# Side-chain replacements in an antibody Fv against an AbiEii/AbiGii toxin family protein

The target was a nucleotidyl transferase AbiEii/AbiGii toxin family protein from Amycolatopsis.

Target sequence (residues cited without a prefix): MGPTFDPEELAGRKVVALFDRAEARDFTDVYALTTRYPKDVLLARAADLDPGFTSAVFSEMLNTLKRFTDTELAV

Starting Fv (heavy chain H: and light chain L:, each numbered sequentially): VH: EVQLVESGGGLVQPGGSLRLSCAASGFTNDLYIMHWVRQAPGKGLEWVARIFVKFSLTRYADSVKGRFTISADTSKNTAYLQMNSLRAEDTAVYYCARKEVDLPGVDNIEVYWGQGTLVTVSS VL: DIQMTQSPSSLSASVGDRVTITCRASQDISLDGENDLAWYQQKPGKAPKLLIYWADRLQSGVPSRFSGSGSGTDFTLTISSLQPEDFATYYCQQTFTRQPTFGQGTKVEIK

This is the structural model for those sequences.
């Protein structure tokens, strides 16, 4: 299982990275994931990596991403 | 003008407790991470804990996990470090640092530091 | 935890010298080609000051004699022409993981 992650595991890692680093690319990466994966999949994969990552935290993340819509996160 | 001011340091016996405060003023961004970083006398920097304040997500160094708790009160613009079961090796200057979240497309990092507060754990 | 190892632990140099400080991470600290490494300067009695982020990006207000390079696990901070005000201790920090650890520091003394 070297540097090649399965897609859902990589998605979970990117969600957690947003909270660990909080850098511009982390917001962009997670925004893209929300268009590709159901929210419950992203939550489940993130919670596997970080047991403190709850549905309440995830909902607040989704609300925060809305502040960066249109001009800031879109390609 | 932005400012971070630590307080709450002092002398305490091993096994004792202290609560450090980091009061912030002049900041407008509500997306930020607060860190505590310590430096033992004559030693290097050691990261201790952090909180992504909006989400209340916390992380701890292994050396303090289970003994220290980071928290924040956004109504007071203040972060805290509750330190329990203190040991002599916890003696250090404790700095708070604030990393503000950059917007996508802005290639910049803003990190602000306080001046530190001294904690001495001595029997 | 990712361990960060700096070399040397201290050095002495003259004004005008080129100084290099190395930092090695115990594992690769890159994500999608960007290296999550910072360099800090700390003068006695002061809080640390960010010099370089993402391994090679110069922070605003930092003199251009400072530069960073490297990738993966091996990184370098260079001061191209040492000045008297560069007397300080320098730290690398990885910001790749949830535990953003520092190197042990490199003390630079001016002769």
């Amino acid at each position: 299982m070297g540097p090649t992650f399965d897609p859902e595991e990589l998605a979970g890692r990117k969600v957690v990275a947003l909270f660990d680093r909080a850098e511009a690319r982390d917001f962009t990466d997670v925004y893209a994931l929300t268009t590709r994966y159901p929210k419950d999949v992203l939550l489940a994969r993130a919670a596997d990596l970080d047991p403190g990552f709850t549905s309440a935290v995830f909902s607040e993340m989704l609300n925060t991403l809305k502040r960066f819509t249109d001009t800031e996160l879109a390609v | 003008e932005v400012q971070l001011v630590e307080s709450g340091g002092g002398l305490v016996q091993p096994g004792g407790s202290l609560r450090l405060s980091c009061a912030a003023s002049g900041f407008t961004n509500d997306l930020y991470i607060m860190h505590w970083v310590r430096q033992a006398p004559g030693k290097g920097l050691e990261w201790v804990a952090r909180i992504f304040v909006k989400f209340s997500l916390t992380r701890y160094a292994d050396s303090v996990k289970g003994r220290f708790t980071i928290s924040a009160d956004t109504s007071k613009n203040t972060a805290y470090l509750q330190m329990n079961s203190l040991r002599a090796e916890d003696t250090a200057v404790y700095y708070c640092a604030r990393k503000e979240v950059d917007l996508p497309g802005v290639d910049n990092i803003e990190v602000y530091w306080g001046q530190g507060t001294l904690v001495t754990v001595s029997s | 935890d990712i361990q960060m190892t700096q070399s040397p632990s201290s050095l002495s140099a003259s004004v005008g010298d080129r100084v290099t400080i190395t930092c090695r991470a115990s594992q690769d600290i890159s994500l999608d080609g960007e290296n999550d490494l910072a360099w800090y300067q700390q003068k006695p009695g002061k809080a640390p000051k960010l010099l370089i982020y993402w391994a090679d990006r110069l922070q605003s207000g930092v003199p251009s004699r400072f530069s960073g390079s490297g990738s993966g696990t091996d990184f370098t901070l260079t001061i191209s022409s040492l000045q008297p005000e560069d007397f300080a201790t320098y730290y690398c920090q990885q910001t790749f993981t949830r535990q953003p650890t520092f190197g042990q520091g490199t003390k630079v003394e001016i002769k």

All structures and binding effects described here were computed, and only experiments could confirm them.

## Arginine in place of H:Gly105

The first mutant carried arginine in place of H:Gly105, a CDR-H3 residue that only grazed target Ala24. The replacement was predicted to improve binding, and the mutant became the baseline. Arginine also merely brushed Ala24, so its own contacts did not explain the gain. Adjustments elsewhere may have contributed: H:Phe52 met Phe27 and H:Val101 met Ala24, although some other contacts were lost.

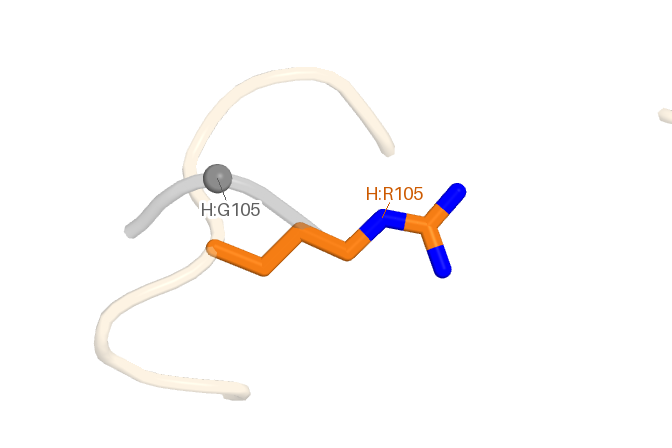
Arginine (orange) in place of H:Gly105 (gray), with no target residue, blue in other close-ups, near enough to be drawn. Each close-up shows one of several predicted models, with close polar atoms joined by dashes; the text counts only contacts that most of the models share.

## Proline in place of H:Val106

The neighbouring H:Val106 rested against the helical target residues Ala24, Arg25 and Thr28. Proline in its place was expected to leave affinity essentially unchanged and was not kept. The ring reached the same residues, suggesting that another compact side chain could cover this surface equally well.

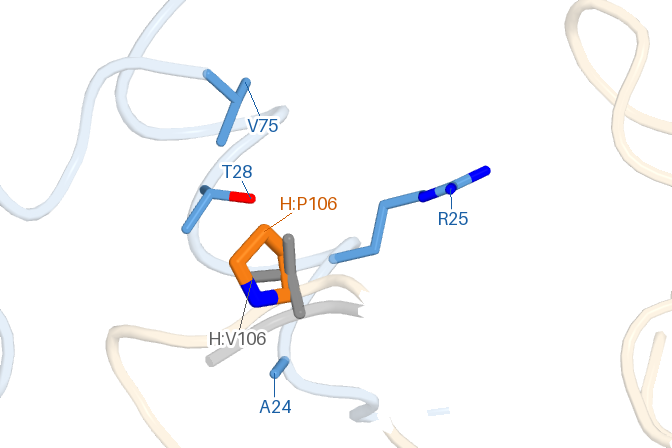
Proline in place of H:Val106, beside target Ala24, Arg25, Thr28 and Val75.

## Asparagine in place of H:Lys99

Asparagine was introduced in place of H:Lys99, which lay against target Glu23 and formed a salt bridge with it from CDR-H3. This mutant was expected to enhance affinity and became the new baseline. Asparagine made no lasting target contact, while H:Lys54 no longer sat near the like-charged Arg67. Possibly the lysine had cost more in desolvation than its salt bridge returned.

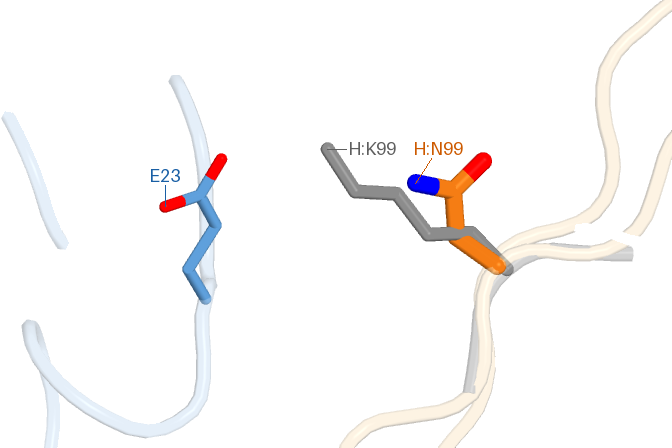
Asparagine in place of H:Lys99, with target Glu23.

## Leucine in place of L:Arg98

In CDR-L3, L:Arg98 leaned on target Asp20 and formed salt bridges with both Asp20 and Asp50. Leucine in its place was predicted to impair binding severely, so arginine stayed. Leucine still touched Asp20 but could pair with neither carboxylate, which probably left an acidic patch covered without adequate charge compensation.

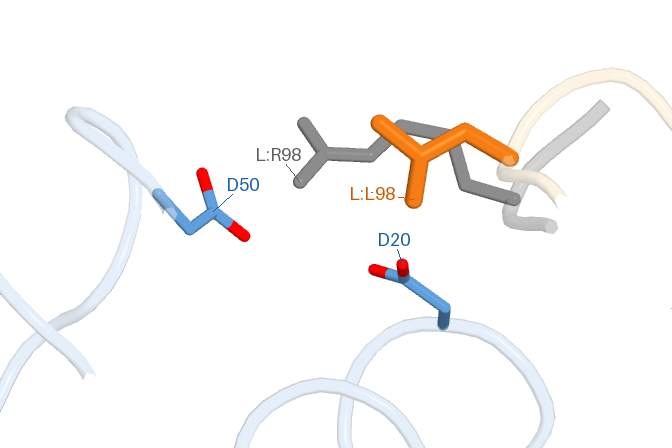
Leucine in place of L:Arg98, with target Asp20 and Asp50.

## Valine in place of L:Arg98

The next mutant had valine in place of L:Arg98, the same partner of Asp20 and Asp50. It was expected to reduce affinity and was discarded. Like leucine, valine preserved contact with Asp20 without the salt bridges, again pointing to a need for positive charge. A new bridge from H:Arg59 to Asp20 may have softened the loss.

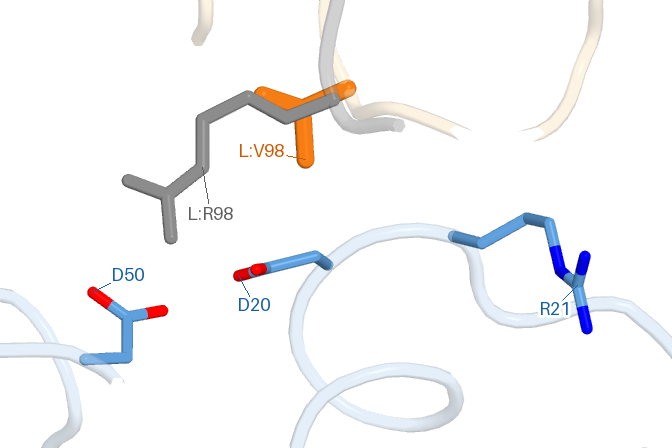
Valine in place of L:Arg98, with target Asp20, Arg21 and Asp50.

## Glutamate in place of L:Asp36

L:Asp36 of CDR-L1 lay against target Arg21 in a salt bridge, close to the similarly charged Glu23. With glutamate in its place, predicted binding was about the same, and the baseline stood. The longer side chain retained both the attraction and the possible repulsion, apparently leaving their balance intact.

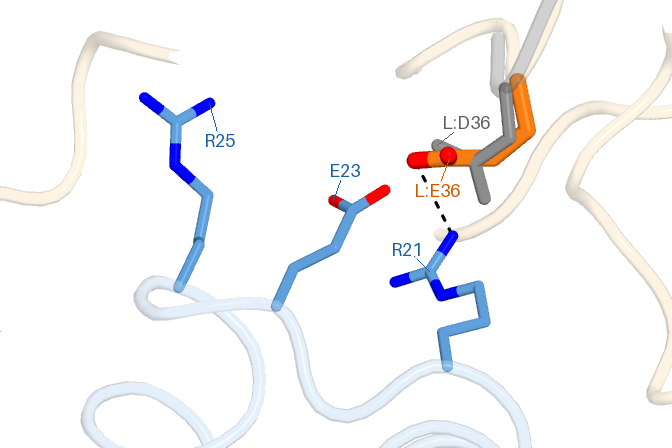
Glutamate in place of L:Asp36, near target Arg21, Glu23 and Arg25.

## Alanine in place of H:Pro104

Alanine was tested in place of H:Pro104, whose ring in CDR-H3 sat against target Phe68 and Glu72. The replacement was predicted to impair binding and was dropped. Alanine lost Phe68 and scarcely reached Glu72, although H:Leu103 gained contact with Leu73. Proline probably supplied both a nonpolar surface for the aromatic ring and a useful restraint on the loop.

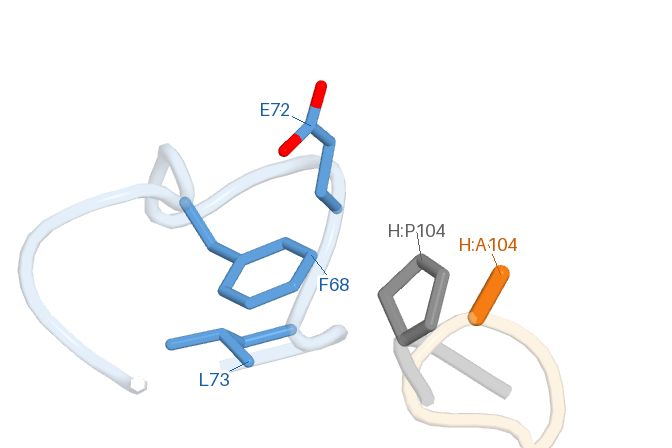
Alanine in place of H:Pro104, with target Phe68, Glu72 and Leu73.

## Asparagine in place of L:Ser30

L:Ser30 in CDR-L1 had no persistent contact with the target. Asparagine in its place was expected to have little effect on affinity, and serine was retained. The new side chain likewise found no stable partner, consistent with a position contributing little to the interface.

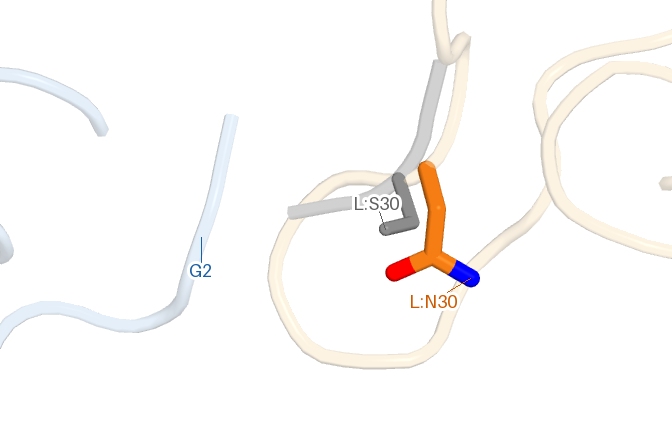
Asparagine in place of L:Ser30, with target Gly2.

## Threonine in place of H:Arg50

From CDR-H2, H:Arg50 formed hydrogen bonds to the backbone of target Phe19 and Asp20. Threonine in its place was expected to reduce affinity greatly and was rejected. Threonine held no steady contact, and the Fv shifted on the target. Some new packing appeared, but H:Asp30 lost its salt bridge to Arg67 and H:Pro104 left Phe68. The long arginine had probably helped fix the orientation of the whole binder.

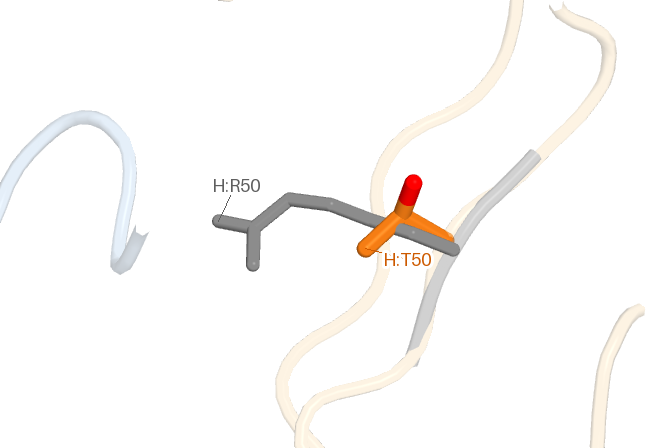
Threonine in place of H:Arg50, with the old binder overlaid on the new pose and no target residue near enough to be drawn.

## Glycine in place of H:Pro104

Glycine was then placed at the site of H:Pro104, again removing the ring that met Phe68 and Glu72. This mutant was predicted to impair binding, and proline remained. Glycine made only marginal contact with Glu72, much as alanine had. Both results fitted a role for proline's packing or rigidity, without separating the two.

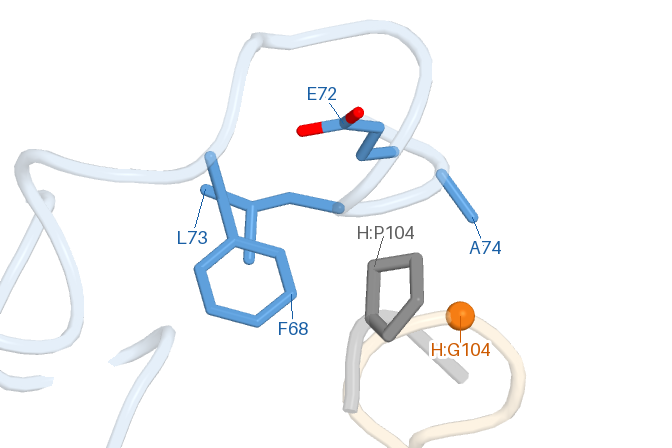
Glycine in place of H:Pro104, with target Phe68, Glu72, Leu73 and Ala74.

## Glutamate in place of L:Leu31

L:Leu31 of CDR-L1 lay along the helical target residues Arg13 and Lys14. Glutamate in its place was predicted to impair binding sharply, leaving the baseline unchanged. The new residue left that surface, formed salt bridges with Arg21 and Arg25, and approached the like-charged target Asp26. Lost nonpolar packing and added repulsion probably outweighed the new ion pairs.

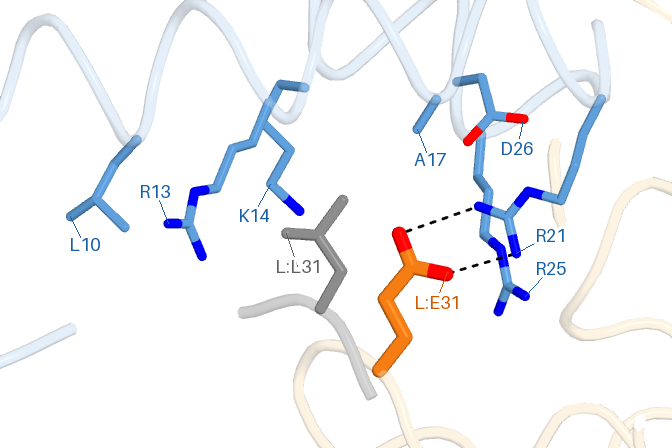
Glutamate in place of L:Leu31, among target residues including Arg13, Lys14, Arg21, Arg25 and Asp26.

## Valine in place of H:Phe55

Another mutant carried valine in place of H:Phe55, which extended from CDR-H2 onto Glu60, Met61 and Thr64 of a target helix. Predicted affinity hardly moved, and the replacement was not adopted. Valine kept Glu60 and Met61 but lost Thr64. The aromatic ring seemed dispensable, perhaps because new packing elsewhere, including H:Leu31 against Arg67, compensated.

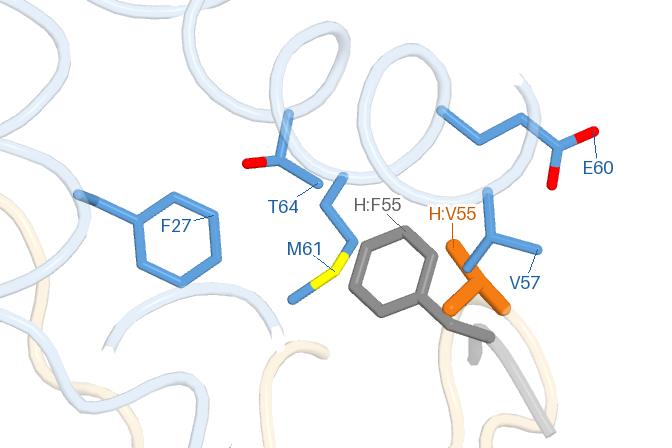
Valine in place of H:Phe55, with target Phe27, Val57, Glu60, Met61 and Thr64.

## Threonine in place of H:Val106

Threonine in place of H:Val106 exchanged a methyl group for a hydroxyl at the contact with Ala24, Arg25 and Thr28. No appreciable change in binding was predicted, so valine stayed. Threonine maintained those contacts, as proline had, suggesting that compact shape sufficed whether or not the side chain was wholly nonpolar.

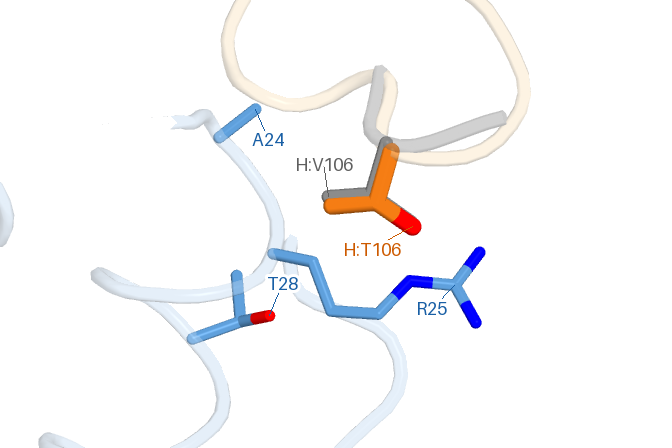
Threonine in place of H:Val106, beside target Ala24, Arg25 and Thr28.

## Tryptophan in place of L:Glu34

In CDR-L1, L:Glu34 formed a salt bridge with target Arg25. Tryptophan in its place was expected to be roughly neutral for affinity and was not carried forward. The indole settled against Arg25 while L:Asp36 took over the ion pair, which may together have offset the missing charge.

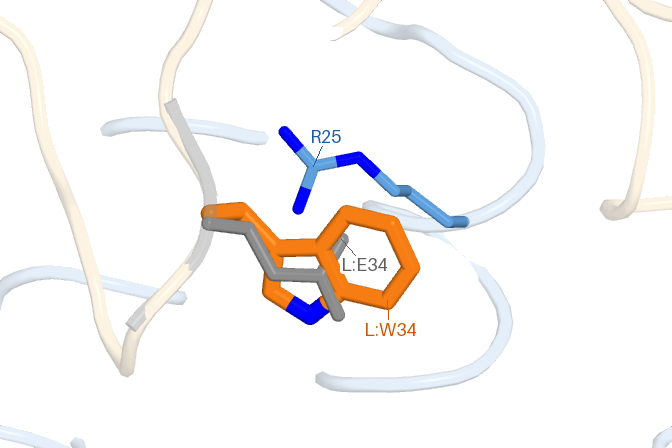
Tryptophan in place of L:Glu34, with target Arg25.

## Asparagine in place of H:Ile33

Asparagine was introduced in place of H:Ile33, a CDR-H1 residue that only skimmed target Arg21 and Ala22. The replacement was predicted to improve binding and entered the baseline. Asparagine formed hydrogen bonds to the backbone of both residues; elsewhere, H:Leu57 met Met61 and H:Arg59 paired with Asp20. An amide probably suited these accessible backbone groups better than a loosely fitting hydrocarbon.

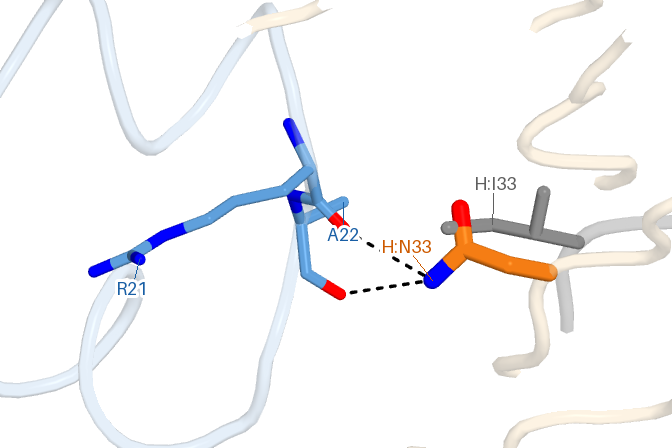
Asparagine in place of H:Ile33, with target Arg21 and Ala22.

## The final design and the target's preferences

The best design combined arginine in place of H:Gly105, asparagine in place of H:Lys99 and asparagine in place of H:Ile33. Together, these replacements were expected to enhance affinity greatly over the starting Fv.

Final sequence: VH: EVQLVESGGGLVQPGGSLRLSCAASGFTNDLYNMHWVRQAPGKGLEWVARIFVKFSLTRYADSVKGRFTISADTSKNTAYLQMNSLRAEDTAVYYCARNEVDLPRVDNIEVYWGQGTLVTVSS VL: DIQMTQSPSSLSASVGDRVTITCRASQDISLDGENDLAWYQQKPGKAPKLLIYWADRLQSGVPSRFSGSGSGTDFTLTISSLQPEDFATYYCQQTFTRQPTFGQGTKVEIK

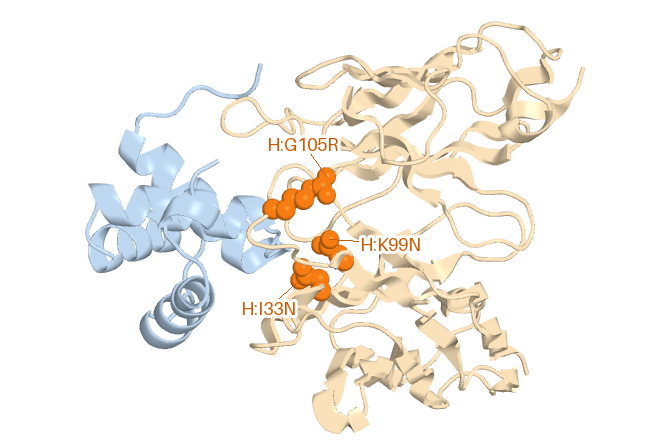
The final complex, with the target pale blue, the binder pale orange and the side chains that differ from the start as orange spheres.

The predictions favored precise polar recognition of the target stretch from Phe19 to Ala22. H:Arg50 and H:Asn33 supplied hydrogen bonds to its backbone, and L:Arg98 supplied positive charge for Asp20 and Asp50. Around this centre, they favored nonpolar packing by H:Pro104 on Phe68 and Glu72 and by L:Leu31 on Arg13 and Lys14. H:Asn99 and H:Arg105 were also preferred, although direct contacts explained neither. There was more latitude at H:Val106, which accepted other compact residues, and at H:Phe55, L:Ser30, L:Glu34 and L:Asp36, each of which tolerated the one alternative tried.

The predictions argued against short, uncharged side chains in place of H:Arg50 or L:Arg98, against removing the ring of H:Pro104, and against an acid in place of L:Leu31. Salt bridges alone were a poor guide to predicted binding: those of L:Arg98 appeared important, that of H:Lys99 was expendable, and those gained by L:Glu31 did not make up for the loss of leucine.